Client: A histidine, the only one in the target, lies among the strands of this site. The target is a lipid/polyisoprenoid-binding YceI-like domain-containing protein from Actinomycetes, with this sequence: MDLKGEWAIVAHTPKGDFDWKLSMEPDGDSFTGTLDLVESKVALEEGRVEGNRLSWKSTLVVPRKLRFSGNATIEGDEIFGEIRMGAFGVRSFGGRRVATEPAG

The starting binder is an antibody Fv: VH: DVQLQESGPSLVKPSQTLSLTCSVTGDSSTSNLWSWIRKFPGNRLEYMGYVTKSGFTFYNPSLKSRISITRDTSKNQYYLDLNSVTTEDTATYYCANGVGQYWGQGTLVTVSA VL: DIVLTQSPATLSVTPGNSVSLSCRASQSISDSLHWYQQKSHESPRLLIKYANIRLSGIPSRFSGSGSGTDFTLSINSVETEDFGMYFCQQRHRNLATFGGGTKLEIK

In silico complex, binder last:
């Protein structure tokens, strides 16, 4: 499973659909990266890979501190998953790998 | 308030391309995703795909080789092209915003020789 | 694809009585389940989003419940303008899907 790179995702929330970006760098059975929300960017912490499934945690600091978890499945260049925010519920997302500029 | 209106031909011949326009008026600044949905005879709804404000598209895999959804932000219009149609593509076509709060009135397209 | 199964296909009710419409998902969709009403020759009208959030302007006799795989739309004291088709929709993954619908008709 190739999780490396940038992934354009759409999060579906009660307040609307948001274009986010997930960037990941694998390291064995773990990974690091960032989740770029419209108004903030958070680190992907405790990233774990199991088969084609991923899990991580992140902390939103502004407007208030909120720890949340994410999980995703990668199938080829498609990604889909959930962000779990405790009492604020679960938000689904889906997306695709950002194509790199082709040679030539 | 947001208003959506589908426009395009009501009759298309088999093997041709079905092309529809969704025109959006009113305050659409909070809408981030625009969808095309169709309703077949017999009340079956099918989600065809979407395009986002940033230009990201997603298409129903059953239509992936035939469908294209594009936009013109200067005209606030969203376009559906469906290639190589057959009589099984006869349906009422709708555009809608992402959460489905606003829908166009729908346009019936008949595919017939 | 996530399959949504609506039951019953047709529900006959006398105005003033209450009904419940079922939507079951083939896998967990958390609360990403939305309910639409569609009357003849009209576009779908969103009633409930995210399982239980009623939209502004929708009468309070409509309510939604459920999470995971089992969802219910309840209509208390059905009125004559409520007759028509009801669809559920999920948006949990990239591909949204709709249920087959329940026709609510006068008994």
């Amino acid at each position: 499973m190739d999780l490396k790179g940038e992934w354009a995702i759409v999060a579906h929330t009660p307040k609307g659909d948001f274009d986010w970006k997930l960037s990941m760098e694998p390291d064995g059975d773990s990974f690091t990266g960032t989740l770029d929300l419209v108004e903030s960017k958070v680190a992907l912490e405790e990233g774990r890979v199991e088969g084609n499934r991923l899990s991580w945690k992140s902390t939103l600091v502004v407007p208030r501190k909120l720890r949340f978890s994410g999980n995703a499945t990668i199938e080829g260049d498609e990604i889909f998953g959930e962000i779990r925010m405790g009492a604020f519920g679960v938000r689904s997302f889906g997306g695709r790998r950002v194509a790199t500029e082709p040679a030539g | 308030d947001v208003q959506l209106q589908e426009s395009g031909p009501s009759l298309v011949k088999p093997s041709q391309t079905l092309s529809l326009t969704c025109s959006v008026t009113g305050d659409s600044s909070t809408s981030n995703l625009w969808s095309w949905i169709r309703k077949f005879p017999g009340n079956r709804l099918e989600y065809m795909g979407y395009v986002t404000k940033s230009g990201f598209t997603f298409y129903n895999p059953s239509l992936k080789s035939r469908i294209s959804i594009t936009r013109d932000t200067s005209k606030n219009q969203y376009y559906l092209d469906l290639n190589s149609v057959t009589t099984e593509d006869t349906a009422t076509y709708y555009c809608a915003n992402g959460v489905g709060q606003y829908w166009g009135q729908g346009t019936l397209v008949t595919v017939s020789a | 694809d996530i399959v949504l199964t609506q039951s019953p296909a047709t529900l006959s009710v006398t105005p003033g009585n209450s009904v419940s419409l079922s939507c079951r998902a083939s896998q967990s969709i958390s609360d990403s389940l939305h309910w639409y009403q569609q009357k003849s020759h009209e576009s779908p009208r969103l009633l409930i989003k995210y399982a239980n959030i009623r939209l502004s302007g929708i009468p309070s006799r409509f309510s939604g419940s459920g999470s995971g795989t089992d969802f219910t739309l309840s209509i208390n004291s059905v009125e004559t303008e409520d007759f028509g088709m009801y669809f559920c929709q999920q948006r949990h993954r990239n591909l949204a899907t709709f249920g087959g619908g329940t026709k609510l008709e006068i008994k």

How do they meet?

Consultant: The structures I describe, and all effects on binding, are computed predictions, not laboratory measurements. H: and L: mark the binder's heavy and light chains, each numbered sequentially, and target residues have no prefix.

That histidine, H12, lies against L:R91, which also forms a salt bridge with D17. The rest of CDR-L3 reaches F80, E82 and the backbone of I79 and G95. CDR-H2 covers V10 and R96 and hydrogen-bonds to D19, while CDR-L2 rests against T13 and P14. This design is our reference until a variant improves on it.

Client: What does H:L33K+L:R93K do?

Consultant: It is predicted to diminish binding greatly. In the reference, H:L33 in CDR-H1 leans on D17 and L:R93 in CDR-L3 lies against F80. Lysine might seem a natural partner for aspartate and a mild substitute for arginine, but the variant cannot be placed reliably on the target, and neither change can be singled out.

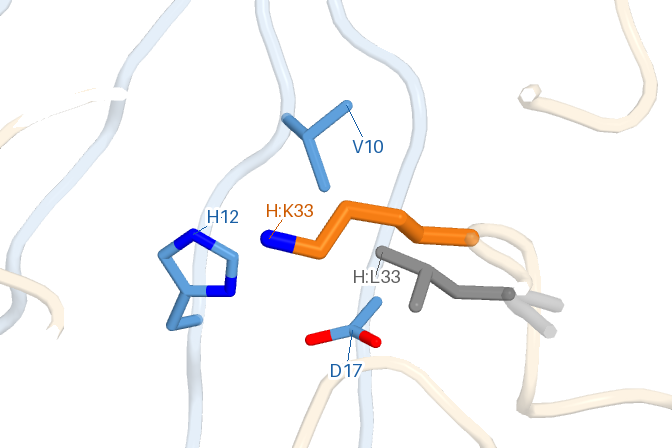
H:L33K is shown with V10, H12 and D17, with the old side chain gray, the new one orange and target residues blue. Here and below, any dashes link polar atoms that lie close in one sampled model; a bond that most other predictions lack is treated as absent in the text.

Client: And H:Y50Q+L:I53T?

Consultant: Predicted binding diminishes. H:Y50 in CDR-H2 covers V10, and L:I53 in CDR-L2 meets P14, but neither replacement holds a steady contact. H:T52 also loses its hydrogen bond to D19, though H:F58 reaches G95. Valine and proline offer nonpolar surfaces, which probably suit the larger, less polar originals.

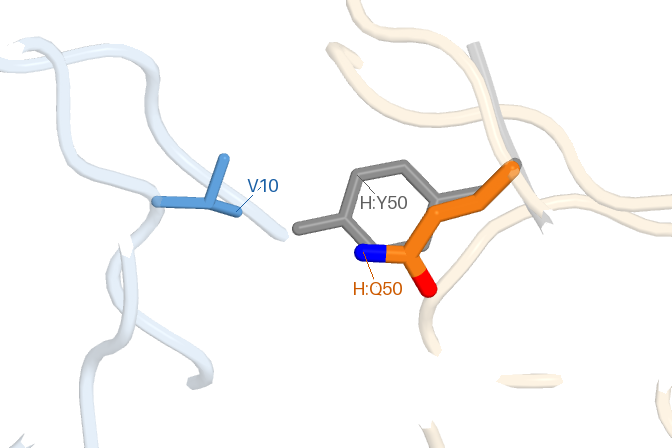
H:Y50Q is shown beside the target's V10.

Client: What about H:T57V, in CDR-H2?

Consultant: Binding is expected to stay about level. Both residues hydrogen-bond to R96 through their backbone, which probably explains why exchanging a side-chain hydroxyl for a methyl matters little. The reference keeps threonine.

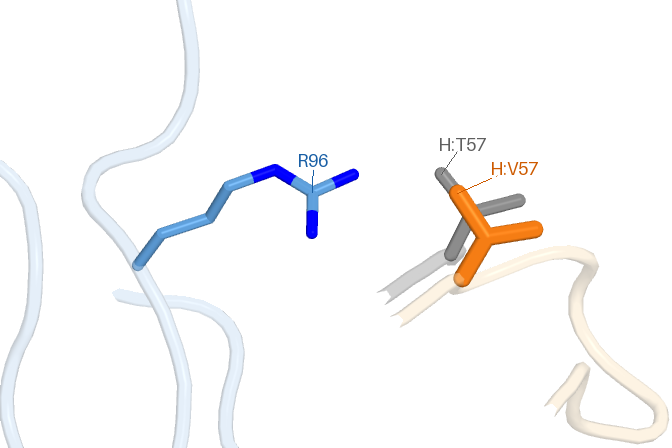
H:T57V is shown beside the target's R96.

Client: How does L:N94F fare?

Consultant: This change is predicted to diminish binding sharply. The CDR-L3 asparagine sits against G94 and hydrogen-bonds to the backbone of I79 and G95. With phenylalanine, no dependable arrangement of the complex emerges. Its ring cannot make those bonds and may be too bulky so near the target's backbone.

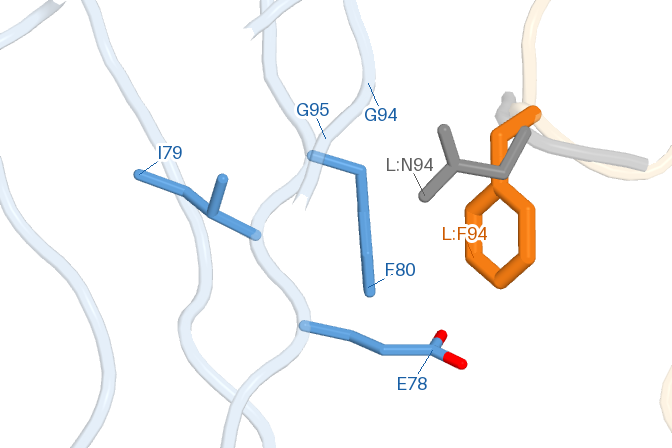
L:N94F is laid onto the earlier design's pose, with E78, I79, F80, G94 and G95.

Client: What happens with L:S30Y+L:R91E?

Consultant: The pair is predicted to boost binding, and both changes enter the reference. In CDR-L1, serine only grazes E82 and V90, whereas tyrosine lies against both and hydrogen-bonds to R84. In CDR-L3, glutamate keeps the H12 contact and the backbone hydrogen bond to S92, but replaces the salt bridge to D17 with a nearby like charge. Tyrosine's reach may outweigh that repulsion, though neither change is seen alone.

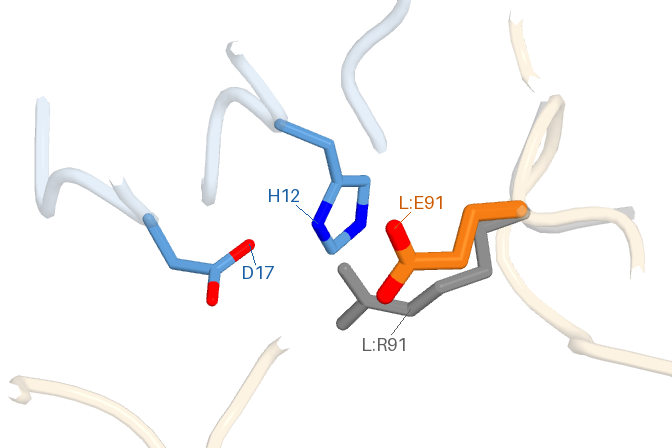
L:R91E is shown with the target's H12 and D17.

Client: And H:F58L, in CDR-H2?

Consultant: It diminishes predicted binding. Phenylalanine rests against E78, while leucine finds no lasting partner. Nearby, H:T52 lets go of D19 and H:F56 leaves A8, so the broad ring may help position the whole loop.

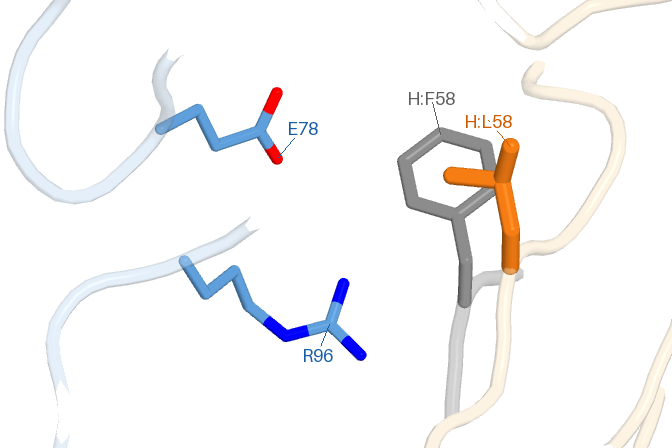
H:F58L is shown with the target's E78 and R96.

Client: What does L:R93N give?

Consultant: Binding is predicted to diminish. Arginine lies against F80, but asparagine merely brushes S92. Contacts with A8, E82 and P14 drop away elsewhere, despite new ones with D17 and H12. Arginine's long chain and flat, charged tip suit an aromatic ring, and asparagine is probably too short to substitute.

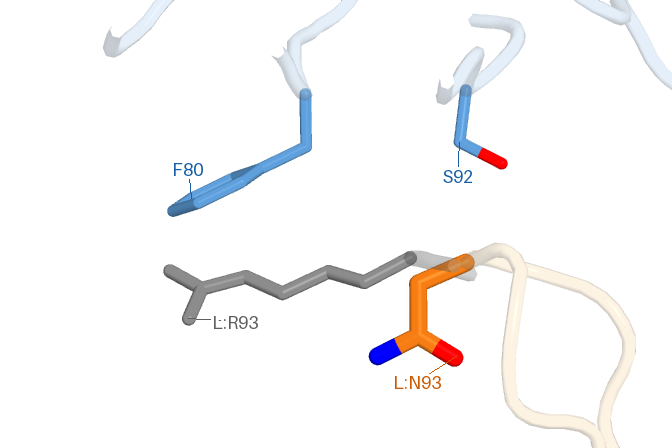
L:R93N is shown with the target's F80 and S92.

Client: How about L:Y50S+L:H92K?

Consultant: Together they are predicted to diminish binding severely. L:Y50 in CDR-L2 covers T13 and P14 and hydrogen-bonds to the T13 backbone, while L:H92 in CDR-L3 hydrogen-bonds to E82 and touches S92. The variant has no trustworthy placement. Both changes remove a ring that fits against the target, and either loss could matter.

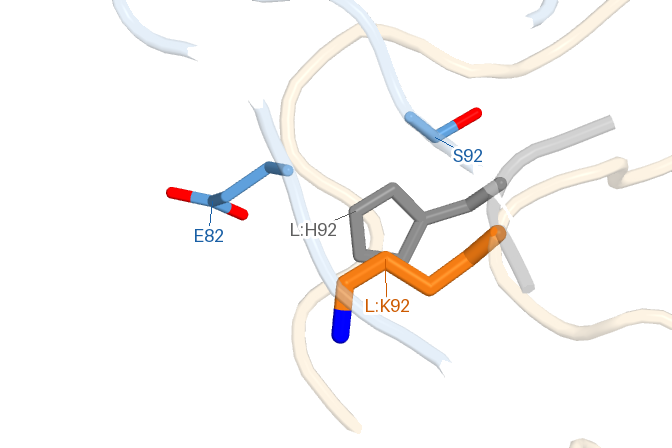
L:H92K is shown with the target's E82 and S92.

Client: And H:S54I, in CDR-H2?

Consultant: Expected binding diminishes greatly. Serine hydrogen-bonds to D19, whereas isoleucine just presses against it. H:T52 loses its bond to D19 too, although L:H92 gains one to S92. The likely cost is covering a carboxylate with a nonpolar group that offers nothing in place of water or a hydroxyl.

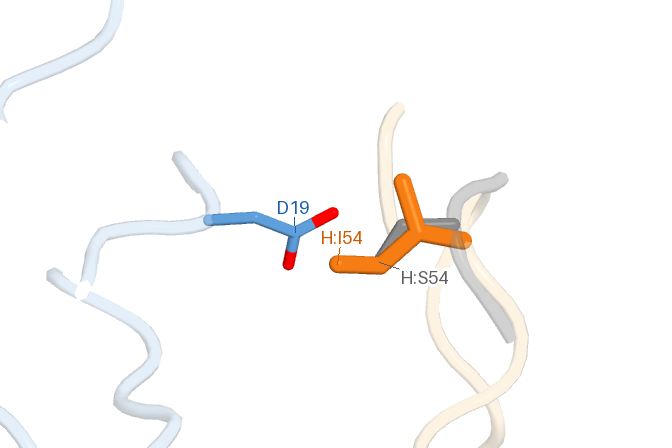
H:S54I is shown beside the target's D19.

Client: What comes of H:T52K+L:N94W?

Consultant: The prediction is for greatly diminished binding, with no reliable docking. H:T52 in CDR-H2 hydrogen-bonds to D19 in the reference, and L:N94 fits against G94 while bonding to the G95 backbone. Tryptophan plausibly has the same trouble there as phenylalanine, but the lysine's share is unknown.

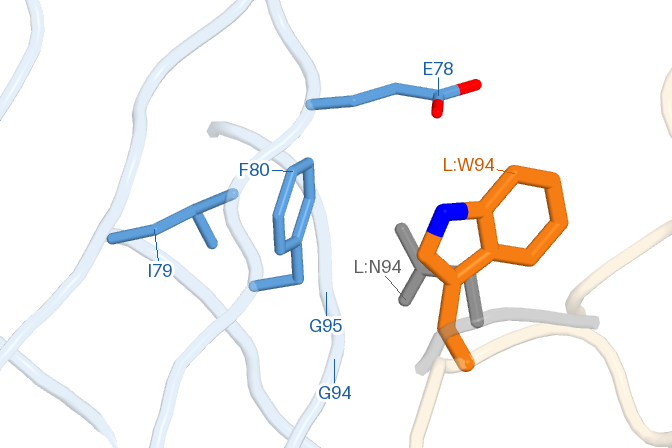
L:N94W is laid onto the earlier design's pose, with E78, I79, F80, G94 and G95.

Client: What about H:F56L?

Consultant: It is predicted to boost binding, so leucine joins the reference. Phenylalanine at this CDR-H2 position covers A8, V10, G95 and R96, and leucine trades A8 for I9 while keeping the rest. H:L33 and H:T52 now meet V10, and H:F58 meets G95. The smaller side chain seems to let its neighbors settle closer, which apparently outweighs losing the hydrogen bonds from H:T52 and H:S54 to D19.

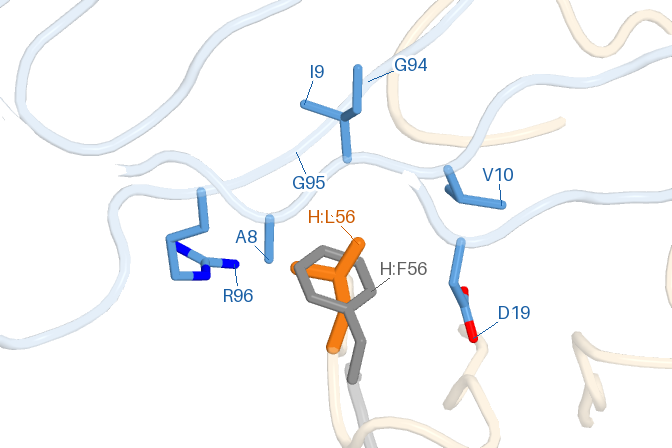
H:F56L is shown with A8, I9, V10, D19, G94, G95 and R96.

Client: How does L:N94F behave on this reference?

Consultant: Again it is predicted to diminish binding sharply. The ring only skims F80, giving up asparagine's fit against G94 and its bonds to the I79 and G95 backbone. H:L33 leaves V10, and H:F58 leaves E78 and R96. New contacts, including a salt bridge from H:K64 to E78, suggest a shifted interface that does not make up the loss.

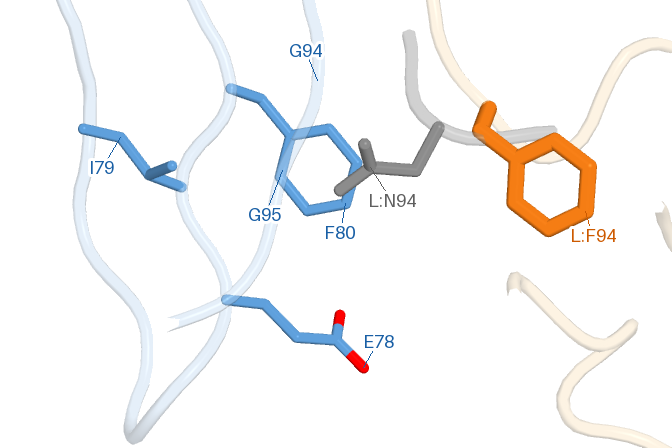
L:N94F is shown with E78, I79, F80, G94 and G95.

Client: And H:L56N+L:R93N?

Consultant: This pair diminishes modelled binding. H:N56 keeps V10 and hydrogen-bonds to D19, but gives up I9, G95 and R96, while L:N93 again loses F80. H:N32 and H:T52 also gain bonds to D19, as H:T57 loses its bond to R96. Polar contacts seem a poor exchange for that packing, although L:R93N is unfavorable alone and could account for the result.

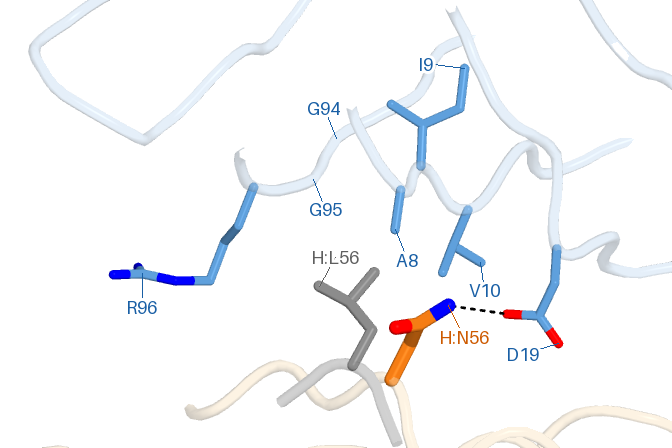
H:L56N is shown with A8, I9, V10, D19, G94, G95 and R96.

Client: What does H:K53Q do?

Consultant: Predicted binding is essentially unchanged. Lysine and glutamine at this CDR-H2 position both make only glancing contact with D19, so the positive charge appears to contribute little. Lysine stays.

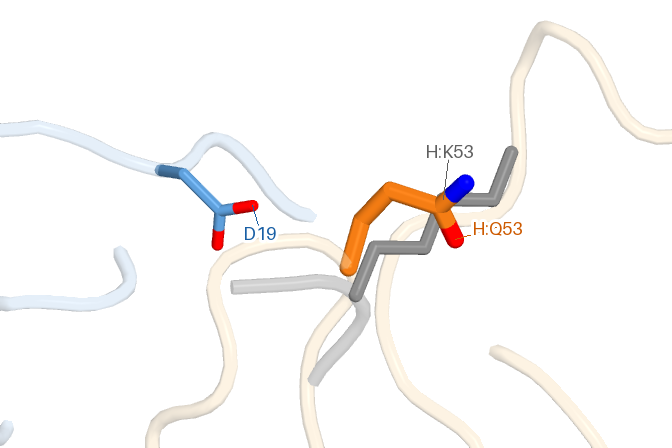
H:K53Q is shown beside the target's D19.

Client: How about L:R93V?

Consultant: Valine is predicted to diminish binding. It loses F80 and scarcely reaches H12. Elsewhere H:L33 leaves V10 and L:I53 leaves P14, while H:N32 and H:S54 gain bonds to D19. With both a polar and a nonpolar short residue falling behind, reach to F80 looks like the requirement.

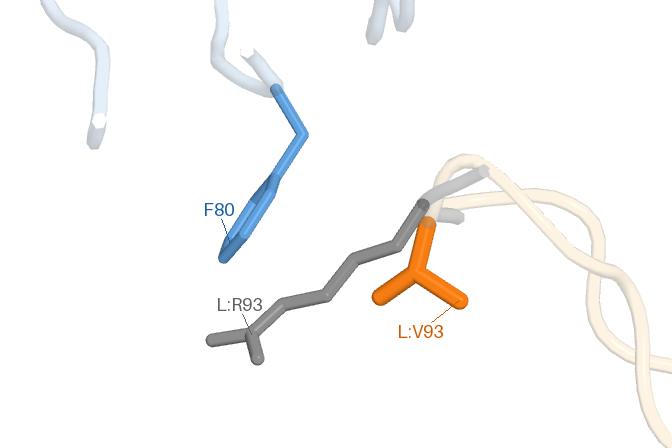
L:R93V is shown beside the target's F80.

Client: What happens with H:L56Y+L:H92K?

Consultant: Binding is expected to diminish greatly. Tyrosine meets A8 and V98 instead of leucine's patch of I9, V10, G95 and R96. Lysine gives up histidine's hydrogen bonds to E82 and S92, only grazing them and F93. L:N94 also loses its bond to the I79 backbone. Both replacements seem to fit poorly, and their effects cannot be separated.

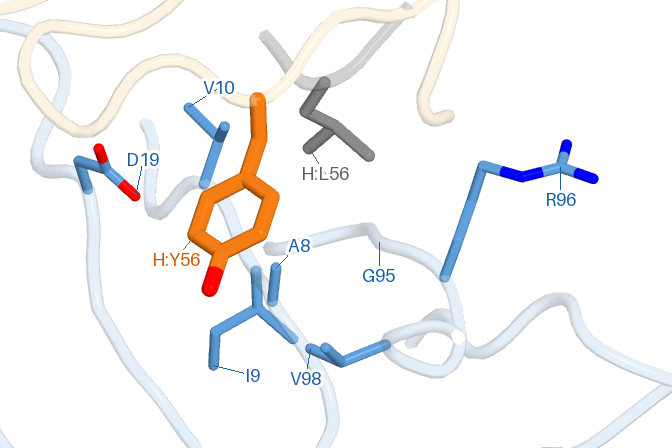
H:L56Y is shown with A8, I9, V10, D19, G95, R96 and V98.

Client: And H:N32S, in CDR-H1?

Consultant: It leaves predicted binding much the same. Like asparagine, serine hydrogen-bonds to the D17 backbone. It adds a backbone-to-backbone bond there and a bond to D19, which the H:S54 backbone also reaches. These extra contacts do not explain the flat result, though exposed polar groups may simply be trading away bonds to water. The reference keeps asparagine.

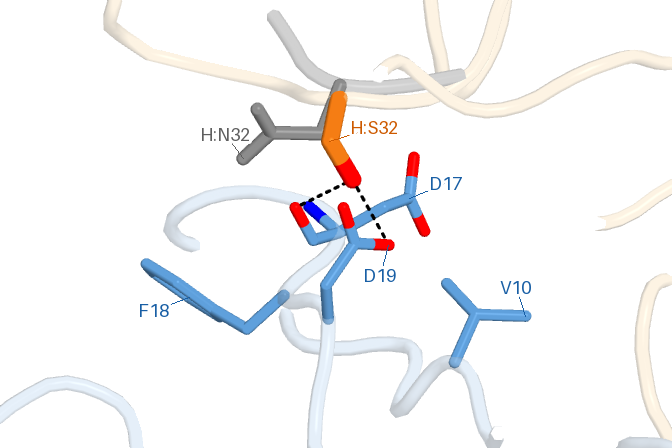
H:N32S is shown with V10, D17, F18 and D19.

Client: What about H:Y50R+L:H92R?

Consultant: That combination is predicted to diminish binding steeply. L:R92 forms a salt bridge with E82 in place of histidine's hydrogen bonds to E82 and S92. H:R50 abandons V10 and hardly reaches H12, while H:T52 and H:L56 also come off V10. Disrupting that nonpolar cluster may cost more than the salt bridge returns, though neither change is isolated.

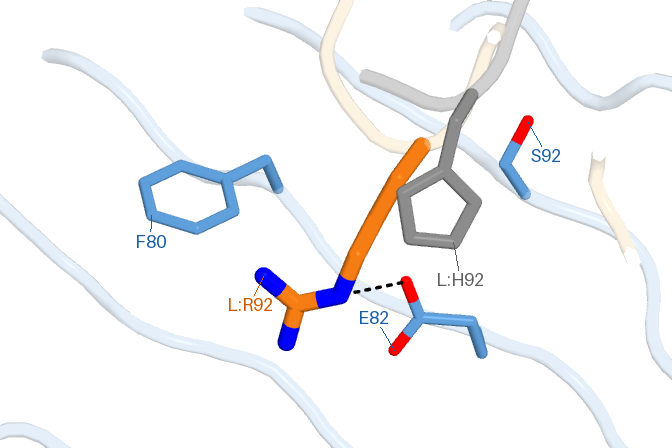
L:H92R is shown with the target's F80, E82 and S92.

Client: Which design comes out best overall?

Consultant: The one carrying H:F56L+L:S30Y+L:R91E, which together are predicted to boost binding greatly over the start, with a confidently modelled interface. Its sequence is: VH: DVQLQESGPSLVKPSQTLSLTCSVTGDSSTSNLWSWIRKFPGNRLEYMGYVTKSGLTFYNPSLKSRISITRDTSKNQYYLDLNSVTTEDTATYYCANGVGQYWGQGTLVTVSA VL: DIVLTQSPATLSVTPGNSVSLSCRASQSIYDSLHWYQQKSHESPRLLIKYANIRLSGIPSRFSGSGSGTDFTLSINSVETEDFGMYFCQQEHRNLATFGGGTKLEIK

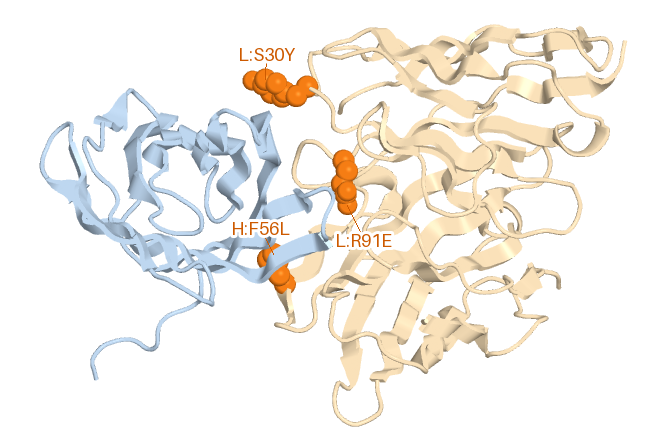
The whole final complex is shown with the target pale blue, the binder pale orange and the side chains changed by H:F56L+L:S30Y+L:R91E as orange spheres.

Client: So what does this target want from a binder?

Consultant: The predictions favor close, largely nonpolar packing around V10, supplied by H:L33, H:Y50, H:T52 and H:L56, with the ring of H:F58 across E78, G95 and R96. At H:56, leucine is preferred to phenylalanine.

In CDR-L3, they favor a small amide at L:94 to bond with the target's backbone, and a long arginine at L:93 to reach F80. Histidine at L:92 suits E82 and S92, although its replacements appear only alongside other changes. The same caution applies to keeping L:Y50 and L:I53 against P14. A tyrosine at L:30 reaching E82, R84 and V90 is favored together with glutamate at L:91 beside H12.

They argue against aromatic bulk at L:94, short side chains at L:93 and a bulky nonpolar residue at H:54 beside D19. Every variant introducing lysine or arginine also fares badly, always as a paired change, so a nearby acid is not reason enough to add positive charge. H:32, H:53 and H:57 tolerate the modest changes seen here, and extra hydrogen bonds to D19 bring no evident gain in predicted binding. The predictions favor preserving the packing on V10 and F80 and the bonds to the backbone of I79 and G95.